# Mutating an antibody Fv against a helix-turn-helix protein

The target was a helix-turn-helix domain-containing protein from Hyphomicrobiales, possibly a single domain of it: METIKEWRTAKGYSLDEAGALIGISGVQWHRYETGARKVSALKVMQMEALTGISCRDLRPDMFASLCKKDCAA

The starting binder was an antibody Fv: VH: EVQLVESGGGLVQPGGSLRLSCAASEFTISSYVMSWVRQAPGKGLEWVSVIYQGGKTAYADSVKGRFTISRDNSKNTLYLQMNSLRAEDTGVYYCARDKNDAFDYWGQGTLVTVSS VL: DIQMTQSPSSLSASVGDRVTITCQASQDIGEDLNWYQQKPGKAPKLLIFDATSLQTGVPSRFSASGSGTDFTFTISSLQPEDIATYYCHQTLALPLTFGQGTRLEIK

Co-folded model of the target and the binder:
Amino acid sequence: METIKEWRTAKGYSLDEAGALIGISGVQWHRYETGARKVSALKVMQMEALTGISCRDLRPDMFASLCKKDCAA
Amino acid sequence: EVQLVESGGGLVQPGGSLRLSCAASEFTISSYVMSWVRQAPGKGLEWVSVIYQGGKTAYADSVKGRFTISRDNSKNTLYLQMNSLRAEDTGVYYCARDKNDAFDYWGQGTLVTVSS
Amino acid sequence: DIQMTQSPSSLSASVGDRVTITCQASQDIGEDLNWYQQKPGKAPKLLIFDATSLQTGVPSRFSASGSGTDFTFTISSLQPEDIATYYCHQTLALPLTFGQGTRLEIK
């Protein structure tokens, strides 16, 4: 499993560049990387879409309530 | 000015169904996380359901299996299909747009009354 | 589920008073907390997001502080138009949850 930090560094992004992709500061992105702040319930799907890191891995503590069903249209 | 306008509320017997609509203007609904939030008479706010930009959905346990959130992007409209309605589903239903983890715009609400 | 407990459930204050409402989360939610104002018969209105940030167009008499589990919402000088019910709201985890609300009245 690739971490958020590994994804960012593999892409060659600075903290500020990575944060801008989802509308947050580099400081907040760094907090996601270190675990000082958890990716919020409403941002976890944005982060999955951006990084390919599954919501199960980003937030294992709440994954069962996110991945129930009906991803229709 | 962003607007959200709910409709489709009304009086229904227990076990019945209703479909709520939320028409959005001045923004594209598929570009935002959208939620339904309800409020029973004289009570607080209760989150009901969310649909993410990519179409994934989630529900409060109290409505799972009975309610379905969806959207029609060609009509820029969010829906809540409510089946097997119960008296405790009575309340005002709001649609809300999420921006940066906060509900920055809310519709006016539509009243659903479930009564025998 | 993350429970949000507001205190007090209701209060009365005079115009010009400093009003403080607290919100406690049942677990650490970081800064993933918002405050809403709801006037009778109206939809909620966002006042504060990300625990401390003032939404555009909201008067500067409103402020908020806190992180983790304990959060405070303050009106520095109460105005007549501030009569409403105030709700805190966590967004860290599903289900999203609100506090039970604090009803604010003018004496």

The site centred on the target loop from A36 to L42, with R31, M45, E48 and R59 nearby. The light chain (LC) set acidic residues against target R31 and R37, while the heavy chain (HC) lay against target S40 to E48. Residues are numbered sequentially along each chain, not by an antibody convention.

Every structure and binding outcome here came from computation rather than experiment. Each trial made one mutation in the best design so far, called the incumbent, and was compared with it.

## Trial 1: LC L92A

LC L92A, in CDR-L3, was predicted to be neutral. The leucine had rested against target K38 and R59, and alanine gave up that packing. The hydrogen bonds from this position to target A41 and R59 survived because they used the LC backbone, which suggested that the main chain mattered more than the side chain. Leucine stayed.

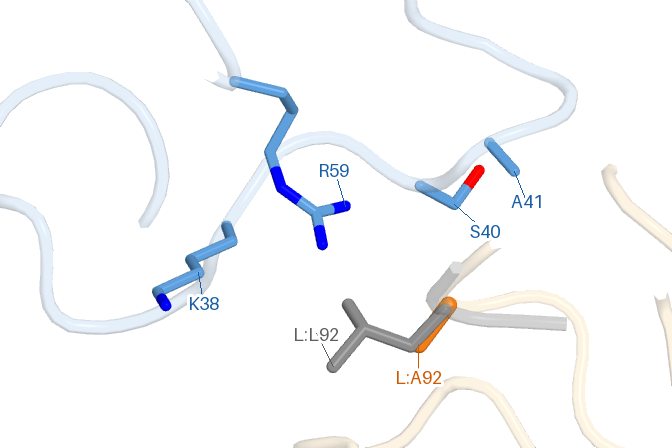
LC L92A with target K38, S40, A41 and R59, showing the old side chain in gray, the new one in orange and target residues in blue. Here and below, any dashes link polar atoms that lie close in one sampled model; the description keeps to bonds found in a majority of the models.

## Trial 2: HC Q53N

The prediction for HC Q53N, in CDR-H2, was also neutral. Glutamine only grazed target Q46, as did the shorter asparagine, so there was apparently little to gain or lose. The incumbent stood.

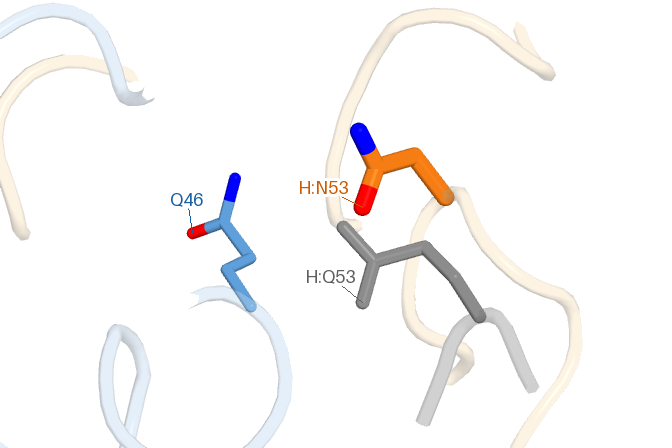
HC Q53N beside target Q46.

## Trial 3: LC G30Q

LC G30Q, in CDR-L1, was predicted to be beneficial. Glycine had made no lasting contact, whereas glutamine lay along target R37 and K38 and hydrogen-bonded to the K38 backbone. Arginine and lysine have long aliphatic stems, which offer a packing surface despite their charged tips. The new contacts seemingly outweighed the loss of packing between LC L92 and target K38. This design became the incumbent.

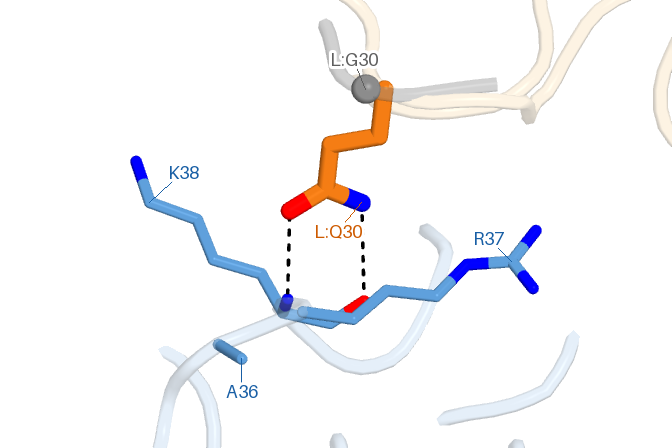
LC G30Q with target A36, R37 and K38.

## Trial 4: LC A93S

A benefit was also predicted for LC A93S, in CDR-L3. Alanine had merely brushed target A41 and R59, but serine formed a hydrogen bond with R59. A hydroxyl can accept a bond from arginine while adding little bulk, a plausible source of the gain. The mutation was carried forward.

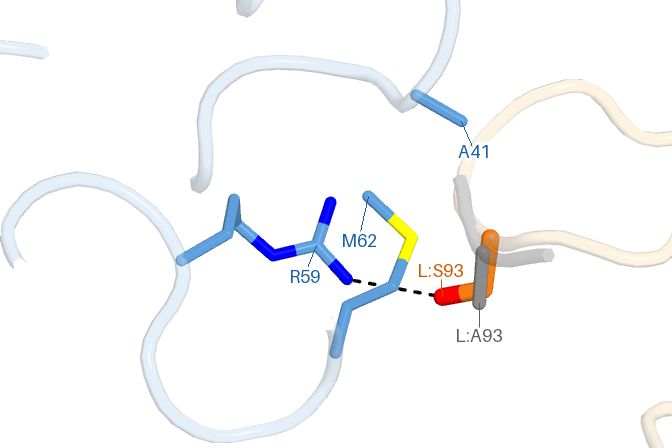
LC A93S with target A41, R59 and M62.

## Trial 5: HC S31N

In CDR-H1, HC S31N was predicted to be neutral. Neither serine nor asparagine engaged the target consistently, and the mutation was dropped.

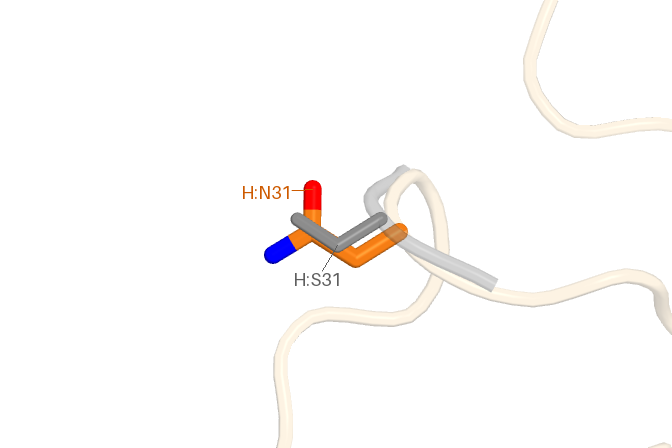
HC S31N, with no target residue near enough to be drawn.

## Trial 6: LC L92D

LC L92D was predicted to be deleterious. Aspartate kept the backbone hydrogen bonds to target A41 and R59 and even added a salt bridge to R59. Contact with target M62 passed from LC L94 to LC S93.

These contacts did not explain the decline. Since alanine had been tolerated, losing leucine's bulk was an unlikely cause. Perhaps stripping water from the carboxylate cost more than the salt bridge repaid. The incumbent kept leucine.

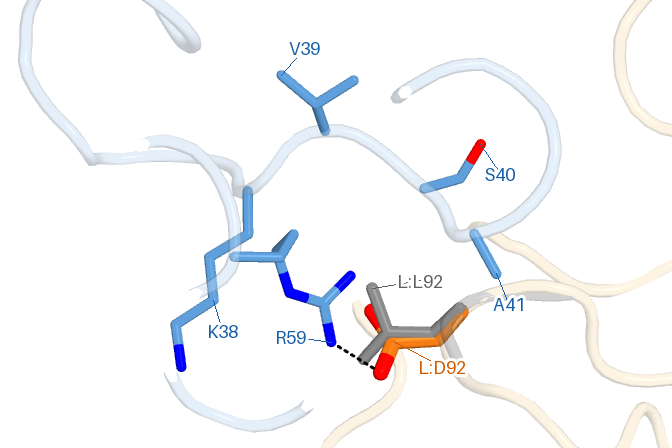
LC L92D with target K38, V39, S40, A41 and R59.

## Trial 7: HC K56A

Shortening a CDR-H2 side chain with HC K56A had a neutral predicted effect. In the incumbent's model, lysine touched target M45, D70, C71 and A72 and hydrogen-bonded to the C71 backbone. Alanine only skimmed target M45, K69 and D70. The lysine's contacts near the target's C terminus thus seemed to contribute little, though it was retained.

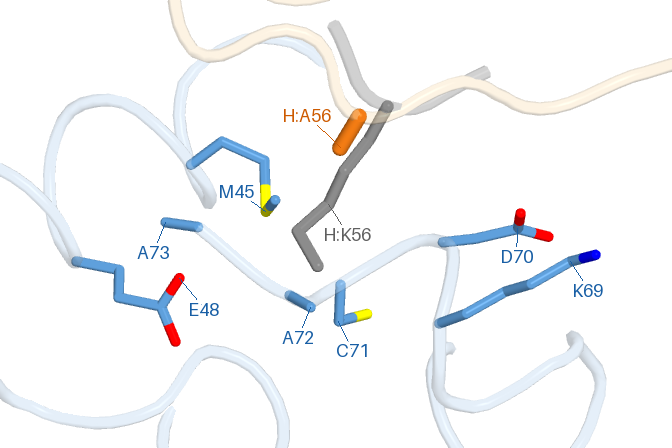
HC K56A with target M45, E48 and K69 to A73.

## Trial 8: LC L92S

LC L92S was predicted to be neutral. The backbone bonds to target A41 and R59 persisted, while LC S93 gained contact with target M62 and LC Q30 lost its packing with target K38. Tolerance of this small polar residue pointed to charge, rather than polarity alone, as aspartate's likely problem. The incumbent was unchanged.

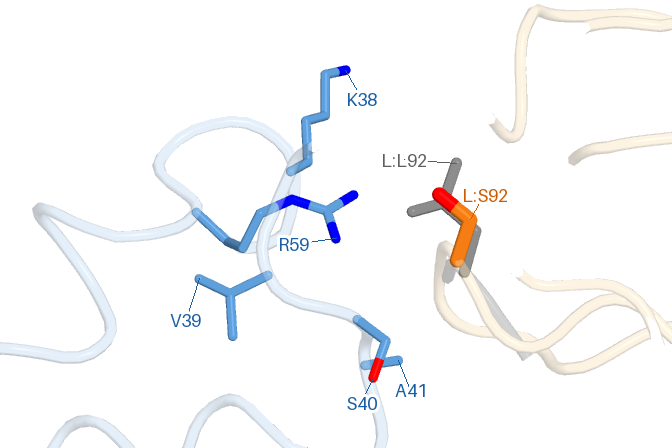
LC L92S with target K38, V39, S40, A41 and R59.

## Trial 9: HC D98A

HC D98A, in CDR-H3, was predicted to be beneficial. Aspartate had pressed against target L42, whereas alanine hardly reached it. A leucine side chain offers a carboxylate neither a countercharge nor a hydrogen bond, so removing the charge probably relieved a mismatch. Less contact gave a better design, which became the incumbent.

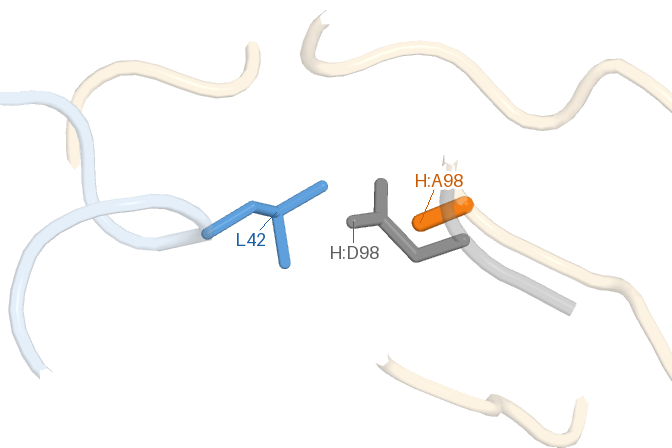
HC D98A beside target L42.

## Trial 10: LC Q30D

For LC Q30D, the predicted effect was neutral. Aspartate preserved the packing with target R37 and the hydrogen bond to the K38 backbone. It lost glutamine's packing with target K38, which LC L92 took up. The added charge formed no salt bridge despite its basic neighbours, and glutamine remained.

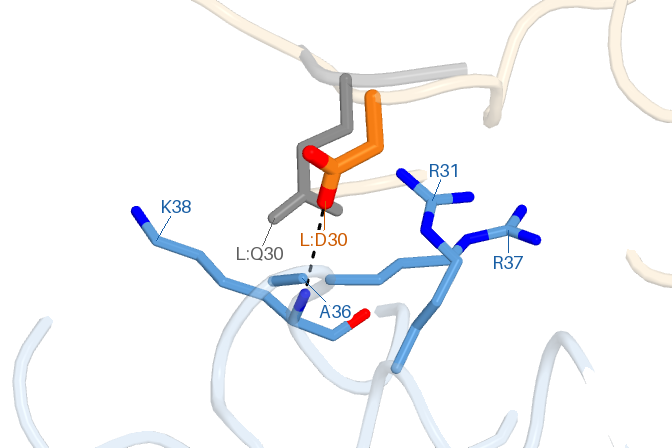
LC Q30D with target R31, A36, R37 and K38.

## Trial 11: HC D101S

HC D101S, in CDR-H3, was likewise predicted to be neutral. Serine kept the hydrogen bond to target S40 but gave up aspartate's packing and salt bridge with target K43. That ion pair was evidently dispensable, perhaps because water could solvate the charges about as well. The mutation was not adopted.

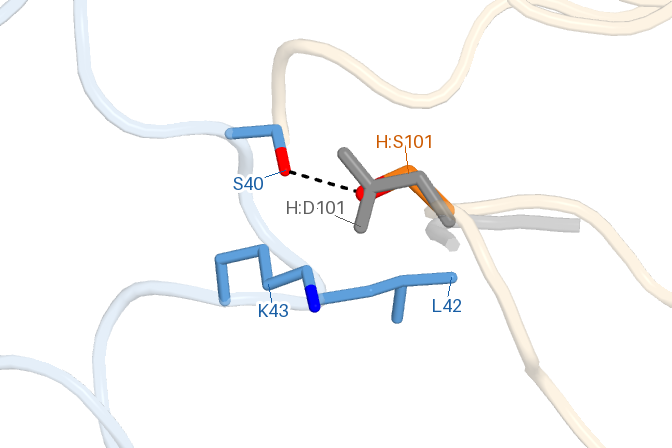
HC D101S with target S40, L42 and K43.

## Trial 12: LC D32Y

LC D32Y, in CDR-L1, was predicted to be beneficial. Aspartate had offered only a salt bridge to target R37. Tyrosine hydrogen-bonded to R37 and to the target K38 backbone, and it fitted against target R37, K38 and S40. Nearby, LC Q30 gained a bond to the target A36 backbone and LC L92 regained target K38, although HC D101 lost its packing with target K43.

A broad ring with a polar tip probably suited this loop better than a lone charge did. This design became the incumbent.

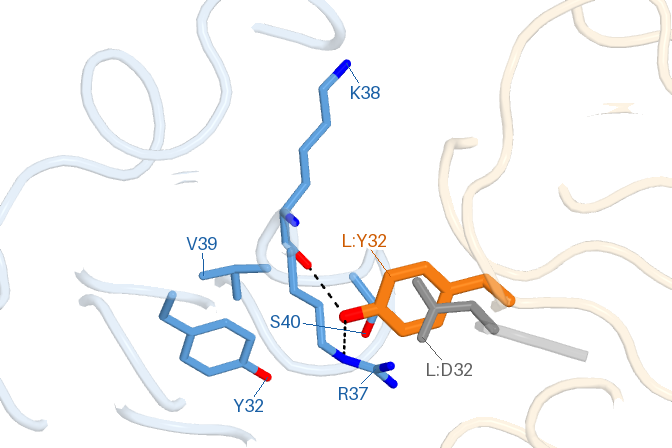
LC D32Y with target Y32, R37, K38, V39 and S40.

## Trial 13: LC L94F

A neutral result was predicted for LC L94F, in CDR-L3. Phenylalanine kept leucine's contacts with target A41 and M62 and extended to target L66. LC L96 also met target L42, but LC Y32 lost its packing with target K38. The gains and the loss may have cancelled, and leucine stayed.

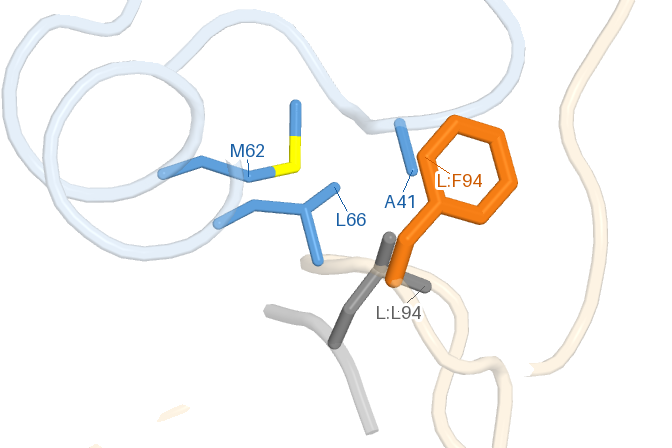
LC L94F with target A41, M62 and L66.

## Trial 14: HC K56R

HC K56R was predicted to be neutral. In this incumbent's model, lysine formed a salt bridge with target E48. Arginine kept it and added contact with target M45. As with alanine, the position seemed indifferent to the change, and lysine was kept.

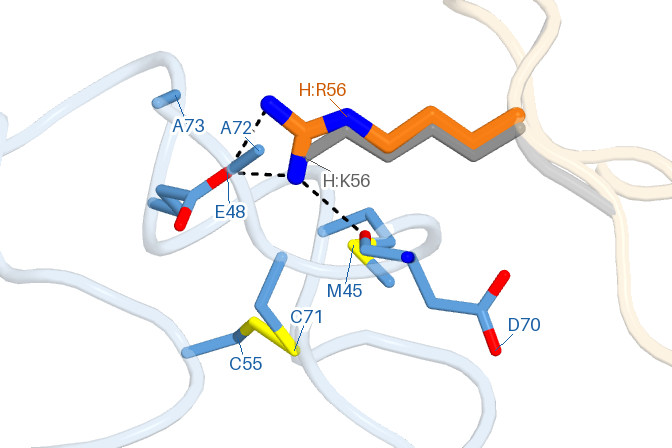
HC K56R with target M45, E48, C55 and D70 to A73.

## Trial 15: LC S93T

Adding a methyl group through LC S93T was neutral in the prediction. Threonine reproduced serine's hydrogen bond to target R59 and its contact with target M62, while LC Y32 lost packing with target K38. The shared hydroxyl appeared to be the useful feature. The incumbent stood.

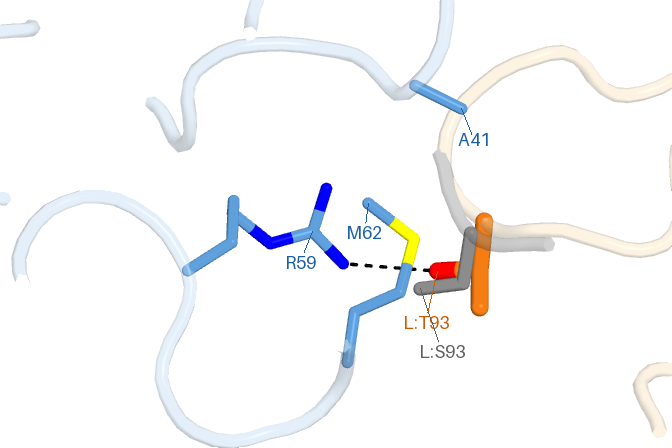
LC S93T with target A41, R59 and M62.

## Trial 16: HC Y52W

HC Y52W, in CDR-H2, was predicted to be neutral. Tyrosine had hydrogen-bonded to the target A41 backbone and covered target L42 and M45. Tryptophan kept the A41 bond and the M45 contact, but traded packing with L42 for a bond to its backbone. LC Y32 again lost packing with target K38. Either aromatic seemed adequate, and tyrosine remained.

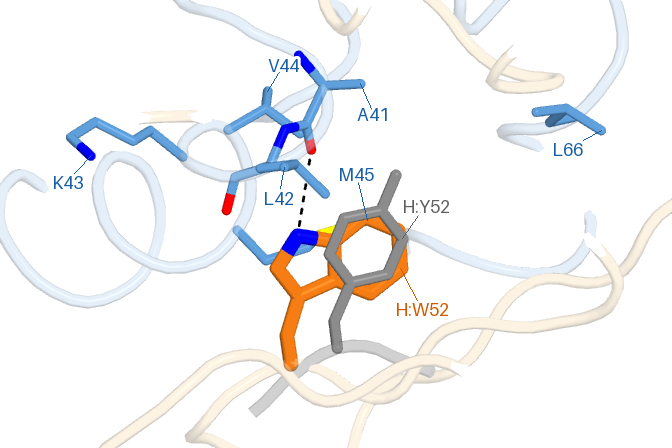
HC Y52W with target A41, L42, K43, V44, M45 and L66.

## The final design

The best design overall came from trial 12 and carried LC G30Q, LC D32Y, LC A93S and HC D98A: VH: EVQLVESGGGLVQPGGSLRLSCAASEFTISSYVMSWVRQAPGKGLEWVSVIYQGGKTAYADSVKGRFTISRDNSKNTLYLQMNSLRAEDTGVYYCARAKNDAFDYWGQGTLVTVSS VL: DIQMTQSPSSLSASVGDRVTITCQASQDIQEYLNWYQQKPGKAPKLLIFDATSLQTGVPSRFSASGSGTDFTFTISSLQPEDIATYYCHQTLSLPLTFGQGTRLEIK

It was predicted to be far better than the starting Fv, and its interface was modelled with confidence.

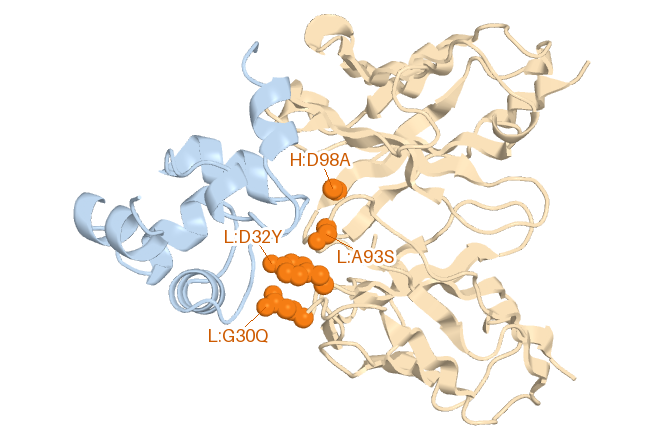
The final complex, with the target in pale blue, the binder in pale orange and the mutated side chains as orange spheres.

## What this target wants from a binder

Along target A36 to S40, the predictions favored side chains that both pack and hydrogen-bond to the loop's backbone: tyrosine at LC 32, and glutamine or aspartate at LC 30. LC E31 and D50 supplied salt bridges to target R31 or R37, although neither was tested by mutation.

In CDR-L3, the backbones of LC T91 and L92 held target A41. The models preferred an uncharged residue at LC 92 and a small hydroxyl side chain at LC 93, facing target R59. Leucine or phenylalanine served at LC 94, beside target M62.

On the heavy chain, either tested aromatic at HC 52 suited target A41, L42 and M45, and either aspartate or serine at HC 101 bonded to target S40. HC 31, 53 and 56 were insensitive to the mutations tried.

The predictions argued against aspartate at HC 98, beside hydrophobic target L42, and at LC 92, even with a salt bridge available. Basic as this site was, they favored close packing and well-placed hydrogen bonds over additional negative charge.